# Designing a minibinder against arsenate reductase

The binder covers a largely polar patch on arsenate reductase from Lactobacillales. A tyrosine and a run of serines sit where a loop leads into a helix, and lysines and arginines lie nearby. The binder, a helical protein of 65 residues, meets this surface with its second and third helices and the loop between them.

Target sequence: MIKIYTVAYSSSCDKAKKWLQEHNLEFEEINLTKAQLTDSEILHLLSLTENGTEEIISKRGKAYKKLNVDLDDLSMSCLVEVIEKNTSLLRRPLIVDEKRLQVGYNEDDIRKFLPRSVRKIAFQTAEDRIKSELYLQGSI

Starting binder: MSRLLERIYMIIDGIGDPELAEELRERADLLVDTLDQDGGEDPEKKIRQFYEDMLAIIERARRNQ

Modelled complex:
């Protein structure tokens, strides 16, 4: 199940939801201004980052500057607590399933949420179209 | 700063209920951070949506007092 974490008044969140809907992907929308995230949800998001908290934390916004704390210096339990109490710190949208994370809207990168068979077919179709065009131009 | 965004903060500063004013200020700060993160795509429309929603929240709070 895909989850998308959103805020109101966001064009990139609107675009991500529209993309998921247009591709008939089931998703659960979680509005960060209304929802309380569980420890389990926050740990899952963190587990999918590869390059540290800045992948999912906005460090240039007013919310982060008000904390006046370097989040990279916190223990995991303190970090989870800070995020629970300050969900405005999170980058938006966050698009996530059991093993994939997309931060922000990118039309190409979001395609990783398509079913494997759809991705494989689309890649083969583009490659086959190129091969077929070259083949037809040079032969029969 | 957008003139409408300046008006939003001025209205918040004039709210007599300190809890409501702080709530709306936090939401306005979130709006600003969100517009910045979106790269400025059509910010005036989103700011206007927020402005109208804020006025409705303020009016509702006045009625419930």
């Amino acid at each position: 199940m895909i989850k998308i974490y959103t805020v109101a008044y966001s064009s990139s969140c609107d675009k991500a939801k529209k993309w998921l809907q247009e591709h008939n992907l089931e998703f659960e929308e979680i509005n960060l201004t209304k929802a309380q995230l569980t420890d389990s949800e926050i740990l899952h998001l963190l587990s999918l980052t590869e390059n540290g908290t800045e992948e999912i934390i906005s460090k240039r916004g007013k919310a982060y500057k008000k904390l006046n704390v370097d989040l990279d210096d916190l223990s995991m339990s303190c970090l989870v607590e800070v995020i629970e109490k300050n969900t405005s710190l999170l980058r938006r949208p966050l698009i996530v399933d059991e093993k994939r994370l997309q931060v922000g809207y990118n039309e190409d990168d979001i395609r990783k949420f398509l079913p494997r068979s759809v991705r494989k077919i689309a890649f083969q179709t583009a490659e086959d179209r190129i091969k077929s065009e070259l083949y037809l131009q040079g032969s029969i | 700063m957008s003139r409408l965004l300046e008006r939003i903060y001025m209205i918040i500063d004039g709210i007599g209920d300190p809890e409501l004013a702080e709530e709306l200020r936090e939401r306005a700060d979130l709006l600003v951070d969100t517009l910045d993160q979106d790269g400025g795509e059509d910010p005036e429309k989103k700011i206007r949506q927020f402005y109208e929603d804020m006025l409705a929240i303020i009016e509702r709070a006045r009625r419930n007092q």

The structures and binding effects described here all come from a computer model's appraisal of the predicted interface, not from experiments.

At the start, the binder's Leu31, Lys46, Gln49, Phe50 and Asp53 gather around the target's Tyr9, while its Asp38 meets Ser10, Ser11 and Ser12. Its Asp29, Asp36 and Glu41 pair with the target's Lys62, Arg60 and Lys15, respectively. Each round mutates the incumbent, the best design so far, and is judged against it.

## Round 1: glutamine 37 to aspartate

Changing glutamine 37 to aspartate ranks far lower than the incumbent. Gln37, in the binder's second helix, hydrogen bonds to the backbone of the target's Arg92, whereas the mutant cannot be placed on the target with confidence. Aspartate is shorter and has no side-chain hydrogen to donate, so it may be unable to make that bond, however attractive its charge looks beside an arginine.

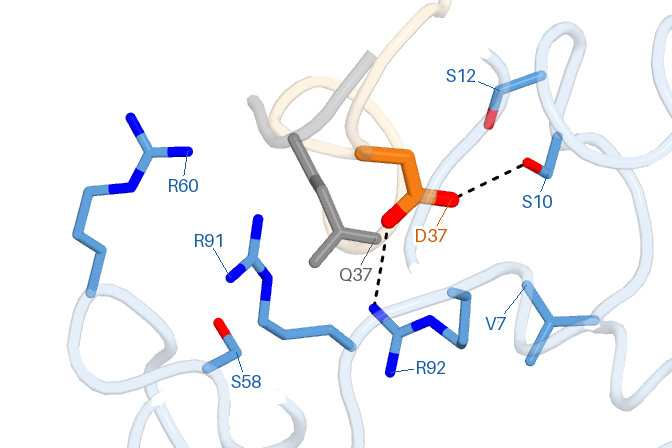
Glutamine 37 to aspartate near the target's Arg60, Arg91 and Arg92, with the old side chain in gray, the new one in orange and target residues in blue. These views use one predicted model apiece and draw its polar contacts as dashes; a bond that most other predictions lack is treated as absent in the text.

## Round 2: valine 32 to proline

Valine 32 to proline is expected to reduce affinity sharply. Val32 only grazes the target's Lys62, so there is little direct contact to lose, yet no reliable complex emerges. Proline lacks the backbone hydrogen that a helix needs, and it probably distorts the second helix, which carries much of the interface.

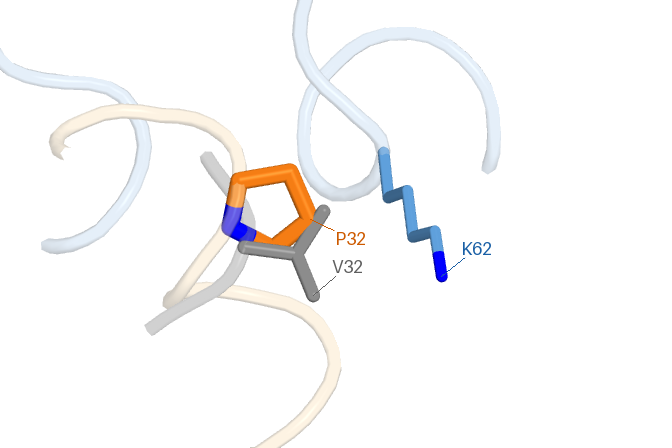
Valine 32 to proline, laid onto the earlier design's pose, beside the target's Lys62.

## Round 3: aspartate 33 to phenylalanine and glutamate 41 to valine

Together, aspartate 33 to phenylalanine and glutamate 41 to valine are expected to hurt badly. Asp33 rests against the target's Gly61 and Lys62 and hydrogen bonds to the Lys62 backbone. Glu41, in the binder's loop, forms a salt bridge with Lys15. Neither hydrophobic replacement can make such polar interactions, and the mutant's placement is uncertain. The round cannot show which mutation costs more.

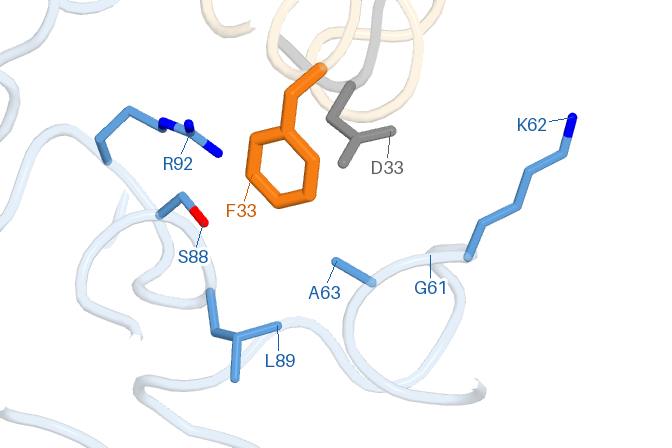
Aspartate 33 to phenylalanine, with the target's Gly61, Lys62, Ser88 and Arg92.

## Round 4: leucine 30 to tyrosine

With leucine 30 changed to tyrosine, the design ranks much lower. Leu30, in the second helix, lightly brushes the target's Val7, Thr33, Ser88 and Arg92. A larger residue might seem a way to firm up those contacts, but the model finds no convincing arrangement for the mutant. The ring may suit this space poorly.

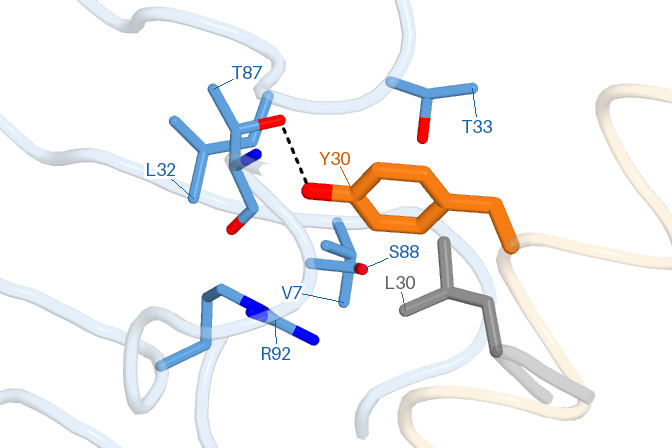
Leucine 30 to tyrosine among the target's Val7, Thr33, Ser88 and Arg92.

## Round 5: aspartate 53 to serine

A large loss of affinity is predicted for aspartate 53 to serine. From the third helix, Asp53 lies against the target's Tyr9 and hydrogen bonds to it, and with serine the binder has no dependable position. A carboxylate is a good acceptor for a tyrosine hydroxyl, while the shorter, neutral serine likely falls short.

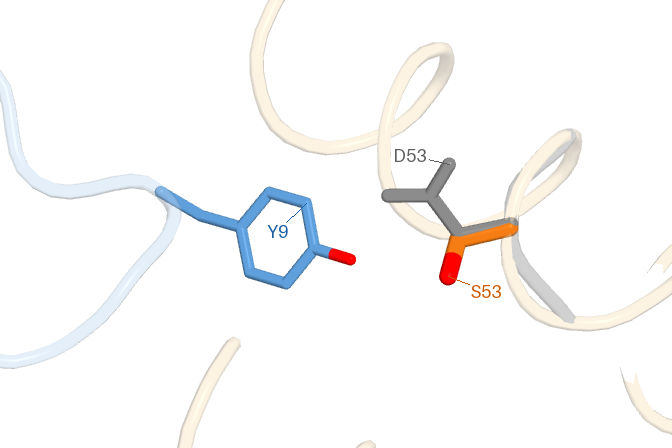
Aspartate 53 to serine, laid onto the earlier design's pose, next to the target's Tyr9.

## Round 6: aspartate 33 to glutamate and phenylalanine 50 to leucine

The pairing of aspartate 33 to glutamate with phenylalanine 50 to leucine ranks far lower, and the complex can no longer be modelled confidently. Glutamate keeps the charge of Asp33, but its extra length may spoil the bond to the target's Lys62 backbone. Leucine remains hydrophobic but lacks the ring that Phe50 sets against the target's Tyr9. Either could be responsible, even though both look conservative.

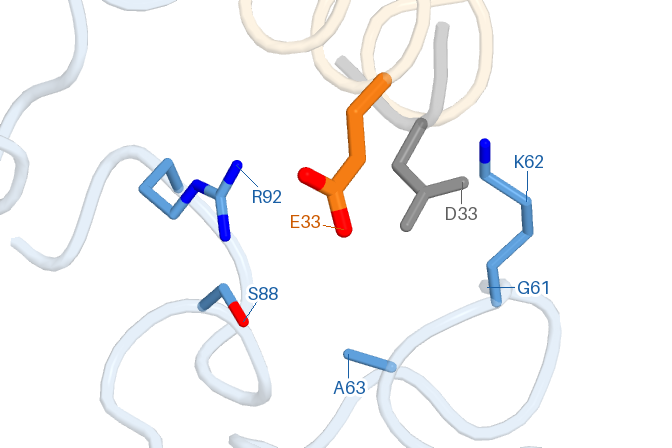
Aspartate 33 to glutamate near the target's Gly61, Lys62 and Ala63.

## Round 7: threonine 34 to aspartate

Threonine 34 to aspartate is expected to hurt a great deal. Thr34, in the second helix, nestles against the target's Val7 and Ser10 and hydrogen bonds to Arg92. The mutant yields no trustworthy binding geometry. Threonine offers both a methyl group and a hydroxyl, and a charged group in such close quarters plausibly costs more than pairing with arginine could repay.

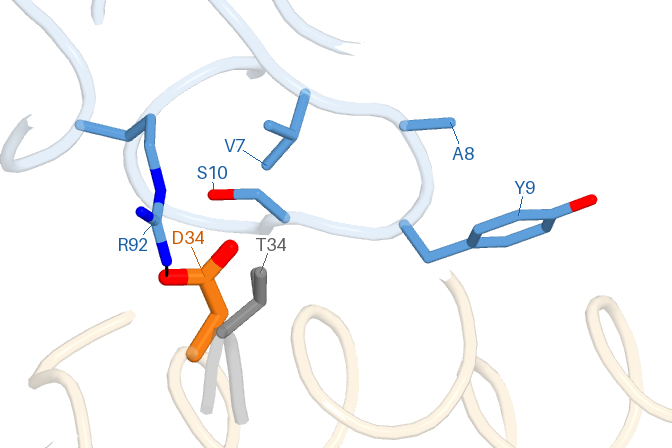
Threonine 34 to aspartate, with the target's Val7, Ser10 and Arg92.

## Round 8: lysine 46 to tyrosine and glutamine 49 to methionine

Lysine 46 to tyrosine, combined with glutamine 49 to methionine, is expected to enhance affinity. Both positions lie in the third helix. Lys46 contacts the target's Tyr9 and Ser11 and forms a salt bridge with Asp14. Tyr46 keeps those neighbors, adds Ser10 and reaches Asp14 through a hydrogen bond instead. Met49 lies against Tyr9, as Gln49 does, but with a less polar side chain. The binder's Asp38 also gains a hydrogen bond to Ser11.

Better coverage of the Tyr9 region is a reasonable explanation, although the credit cannot be divided between the mutations. The double mutant becomes the incumbent.

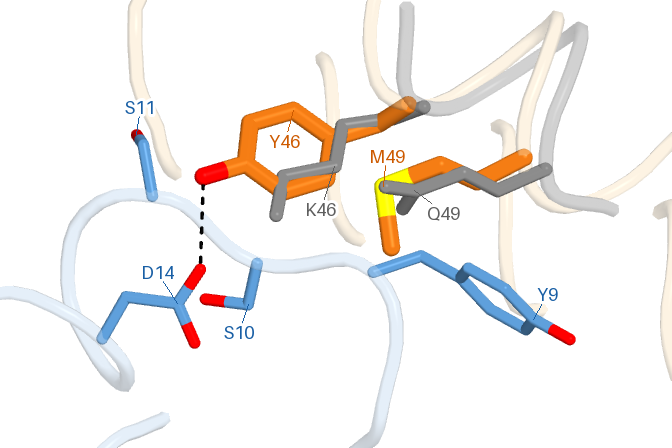
Lysine 46 to tyrosine and glutamine 49 to methionine, with the target's Tyr9, Ser10, Ser11 and Asp14.

## Round 9: arginine 3 to glutamate

Arginine 3 to glutamate leaves the ranking essentially unchanged. Neither side chain makes lasting contact with the target from this spot in the first helix. Making the binder more negative away from the interface apparently offers little, and the incumbent keeps Arg3.

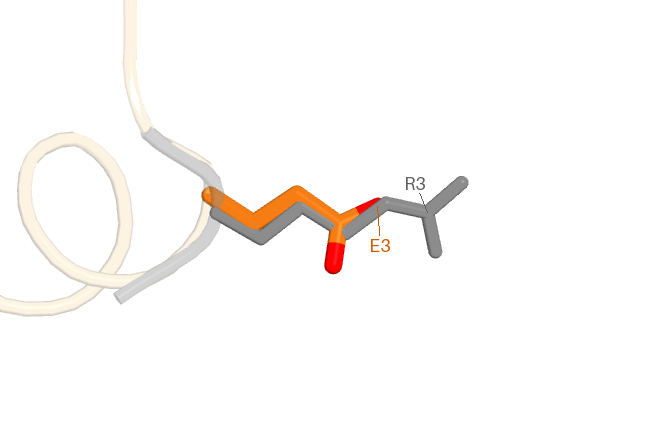
Arginine 3 to glutamate, with no target residue close enough to be drawn.

## Round 10: aspartate 38 to glutamine

Replacing aspartate 38 with glutamine is expected to reduce affinity. At the end of the second helix, Asp38 hydrogen bonds to the target's Ser10, Ser11 and Ser12, including the Ser11 backbone. Gln38 holds none of these contacts consistently. The hydroxyls and backbone NH groups at the start of a helix make a natural site for a carboxylate, and a longer, neutral amide seems a poor substitute.

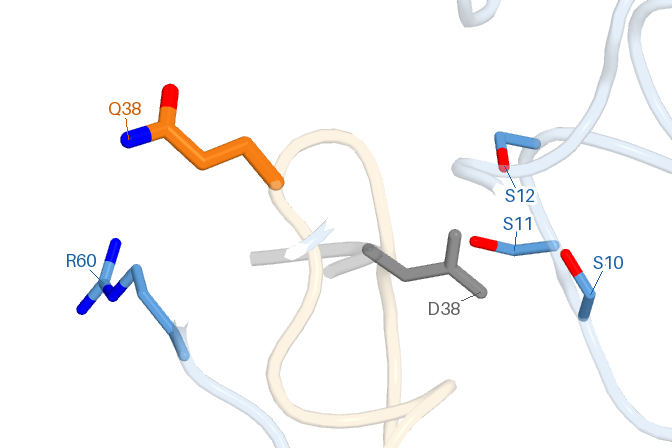
Aspartate 38 to glutamine beside the target's Ser10, Ser11 and Ser12.

## Round 11: proline 43 to serine

The design ranks higher when proline 43 becomes serine. This position, at the start of the third helix, has no persistent contact with the target before or after, so the contacts do not explain the gain. Serine might let the helix and the preceding loop settle differently, but that is conjecture. Ser43 joins Tyr46 and Met49 in the new incumbent.

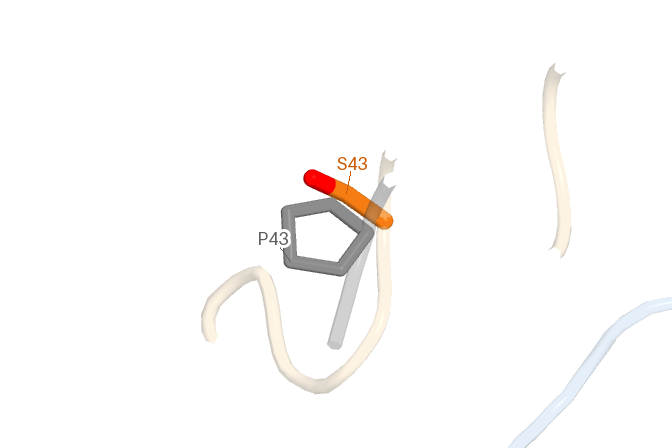
Proline 43 to serine, with no target residue near enough to appear.

## Round 12: leucine 30 to tyrosine and methionine 49 to histidine

Leucine 30 to tyrosine, this time with methionine 49 to histidine, ranks lower. In the incumbent, Leu30 leans on the target's Ser88, and Tyr30 extends that contact to Val7, Thr33 and Arg92. His49 stays against Tyr9 but is more polar than methionine. Touching more of the target is evidently no guarantee of a higher rank. Round 4 casts suspicion on Tyr30, though histidine may contribute too.

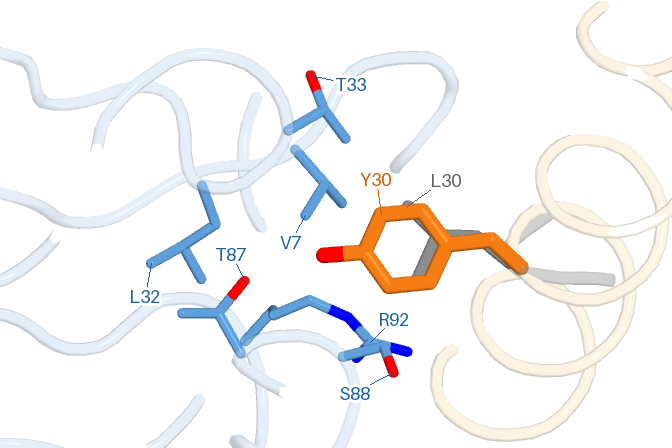
Leucine 30 to tyrosine, with the target's Val7, Thr33, Ser88 and Arg92.

## Round 13: aspartate 36 to glutamine and tyrosine 46 to asparagine

Aspartate 36 to glutamine plus tyrosine 46 to asparagine is expected to hurt. In the second helix, the salt bridge from Asp36 to the target's Arg60 gives way to a glancing contact. Asn46 still touches Tyr9 but loses Ser10, Ser11 and the hydrogen bond to Asp14, presumably because it is too small to span them. The binder's Asp53 gains close contact with Tyr9, which does not make up the difference. Both mutations give something up, so neither can be singled out.

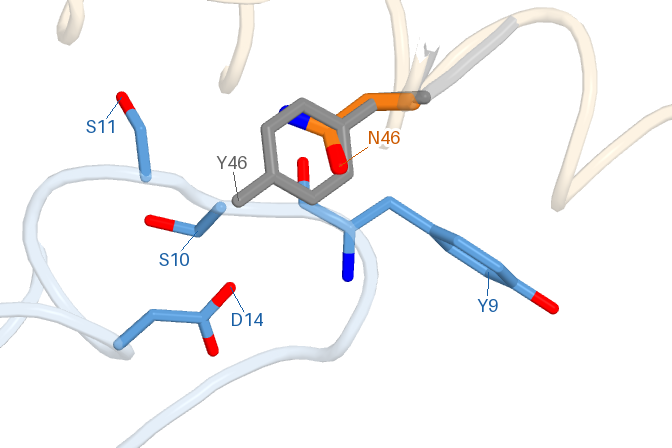
Tyrosine 46 to asparagine, with the target's Tyr9, Ser10, Ser11 and Asp14.

## Round 14: aspartate 38 to serine

Predicted affinity falls steeply with aspartate 38 to serine. The hydrogen bonds from Asp38 to the target's Ser10, Ser11 and Ser12 dwindle to faint contacts. Since a longer and a shorter neutral side chain both rank lower, this site appears to need aspartate's charge, its particular reach, or both.

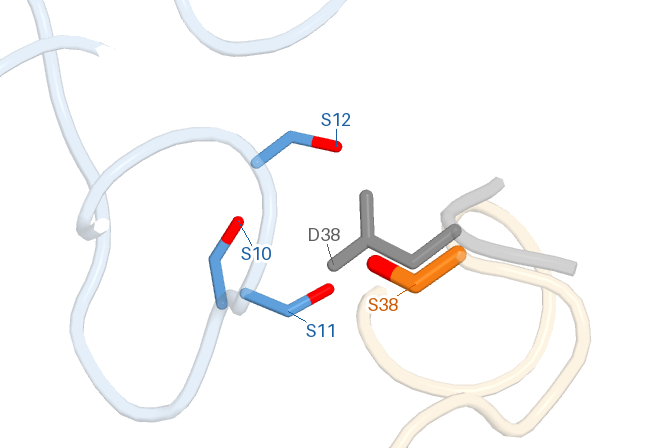
Aspartate 38 to serine next to the target's Ser10, Ser11 and Ser12.

## Round 15: leucine 35 to tyrosine

Mutating leucine 35 to tyrosine ranks far below the incumbent. Leu35 only skims the target's Tyr9, and Tyr35 makes no sustained contact at all. So small a change hardly accounts for the drop. The bulkier ring may instead disturb how the binder's second helix fits against the rest of its fold.

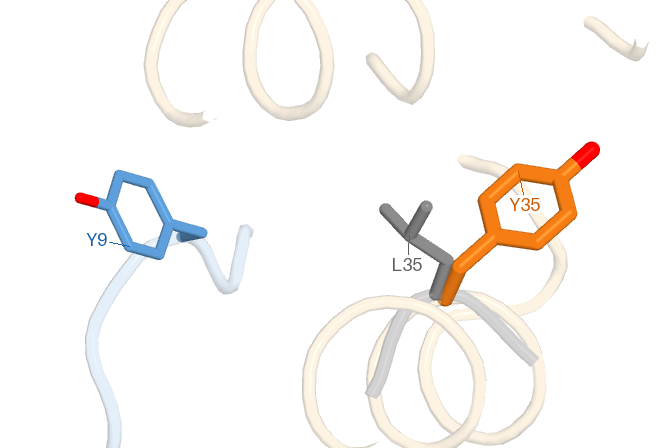
Leucine 35 to tyrosine near the target's Tyr9.

## Round 16: aspartate 36 to glutamate

Aspartate 36 to glutamate is expected to make little difference, and the incumbent stands. The salt bridge with the target's Arg60 disappears, and Glu36 finds no regular partner. That bridge therefore seems dispensable, at least while the negative charge remains. This hints that position 46 is the larger problem in round 13, without proving it.

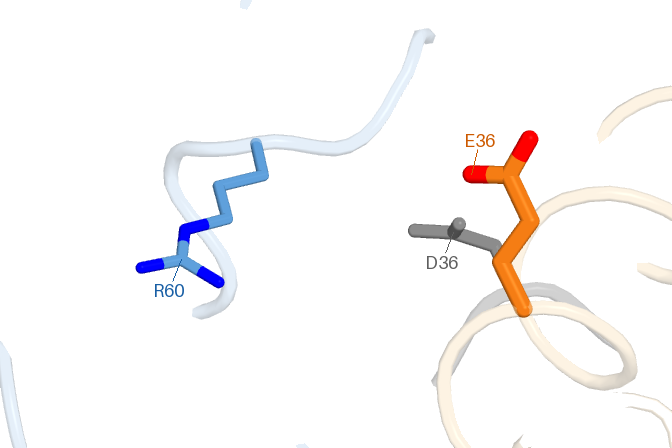
Aspartate 36 to glutamate beside the target's Arg60.

## Round 17: leucine 30 to proline and glutamate 41 to threonine

The combination of leucine 30 to proline and glutamate 41 to threonine is expected to reduce affinity greatly. Position 30 trades its contact with the target's Ser88 for a hydrogen bond from its own backbone to Arg92. Thr41 stays against Ser11, like Glu41, but cannot form the salt bridge with Lys15. Helix strain from proline and the missing charge pair are both plausible causes.

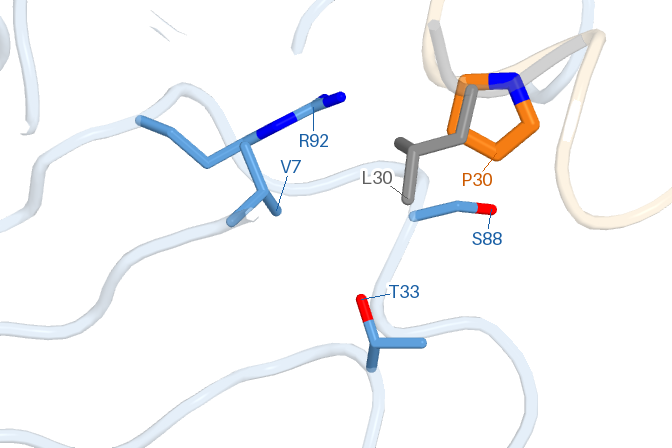
Leucine 30 to proline among the target's Val7, Thr33, Ser88 and Arg92.

## Round 18: aspartate 33 to isoleucine

Aspartate 33 to isoleucine ranks lower. Asp33 sits against the target's Gly61 and bonds to the Lys62 backbone, whereas Ile33 only brushes Ser88 and Arg92. The binder's Leu30 picks up contact with Thr33, but its Asp29 loses Lys62 and the salt bridges to both Lys62 and Lys66.

This single mutation suggests that Asp33 helps hold the neighboring stretch of helix against the target. A need for a short, precisely placed acceptor would also fit rounds 3 and 6.

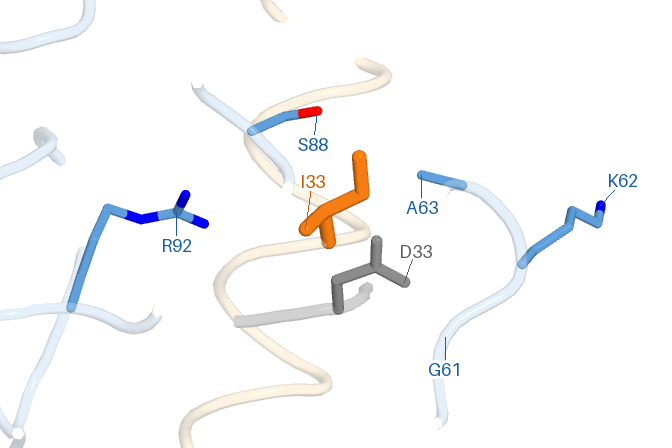
Aspartate 33 to isoleucine, with the target's Gly61, Lys62, Ser88 and Arg92.

## What this target wants from a binder

The best design is the incumbent from round 11, carrying proline 43 to serine, lysine 46 to tyrosine and glutamine 49 to methionine. It ranks far higher than the starting binder, and its interface is predicted with confidence.

Final binder: MSRLLERIYMIIDGIGDPELAEELRERADLLVDTLDQDGGEDSEKYIRMFYEDMLAIIERARRNQ

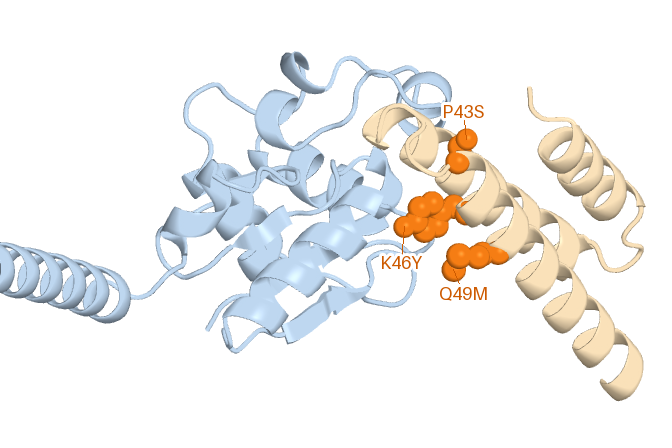
The whole final complex, with the target in pale blue, the binder in pale orange and the side chains that differ from the start as orange spheres.

Around the target's Tyr9, the predictions favor hydrophobic and aromatic cover from Leu31, Tyr46, Met49 and Phe50, with Asp53 as a hydrogen-bond partner. Tyr46 also reaches the target's Asp14, although its benefit is seen only together with Met49. Away from the contacts, serine is preferred to proline at binder position 43, for reasons that remain unclear.

Along the second helix, they favor polar side chains of the right reach: Asp38 for the target's Ser10 to Ser12, Asp33 for the Lys62 backbone, Gln37 for the Arg92 backbone, and Thr34 for Val7, Ser10 and Arg92. The binder's Asp29 and Glu41 supply acids for the target's lysines, though neither is tested alone. Position 36 accepts either aspartate or glutamate.

The predictions argue against proline within the second helix, tyrosine in place of Leu30 or Leu35, and neutral replacements for Asp33, Asp38 or Asp53. They also discourage adding aspartate at position 34 or 37 merely because the target has basic residues nearby. On this surface, the placement of a side chain appears to matter at least as much as its charge.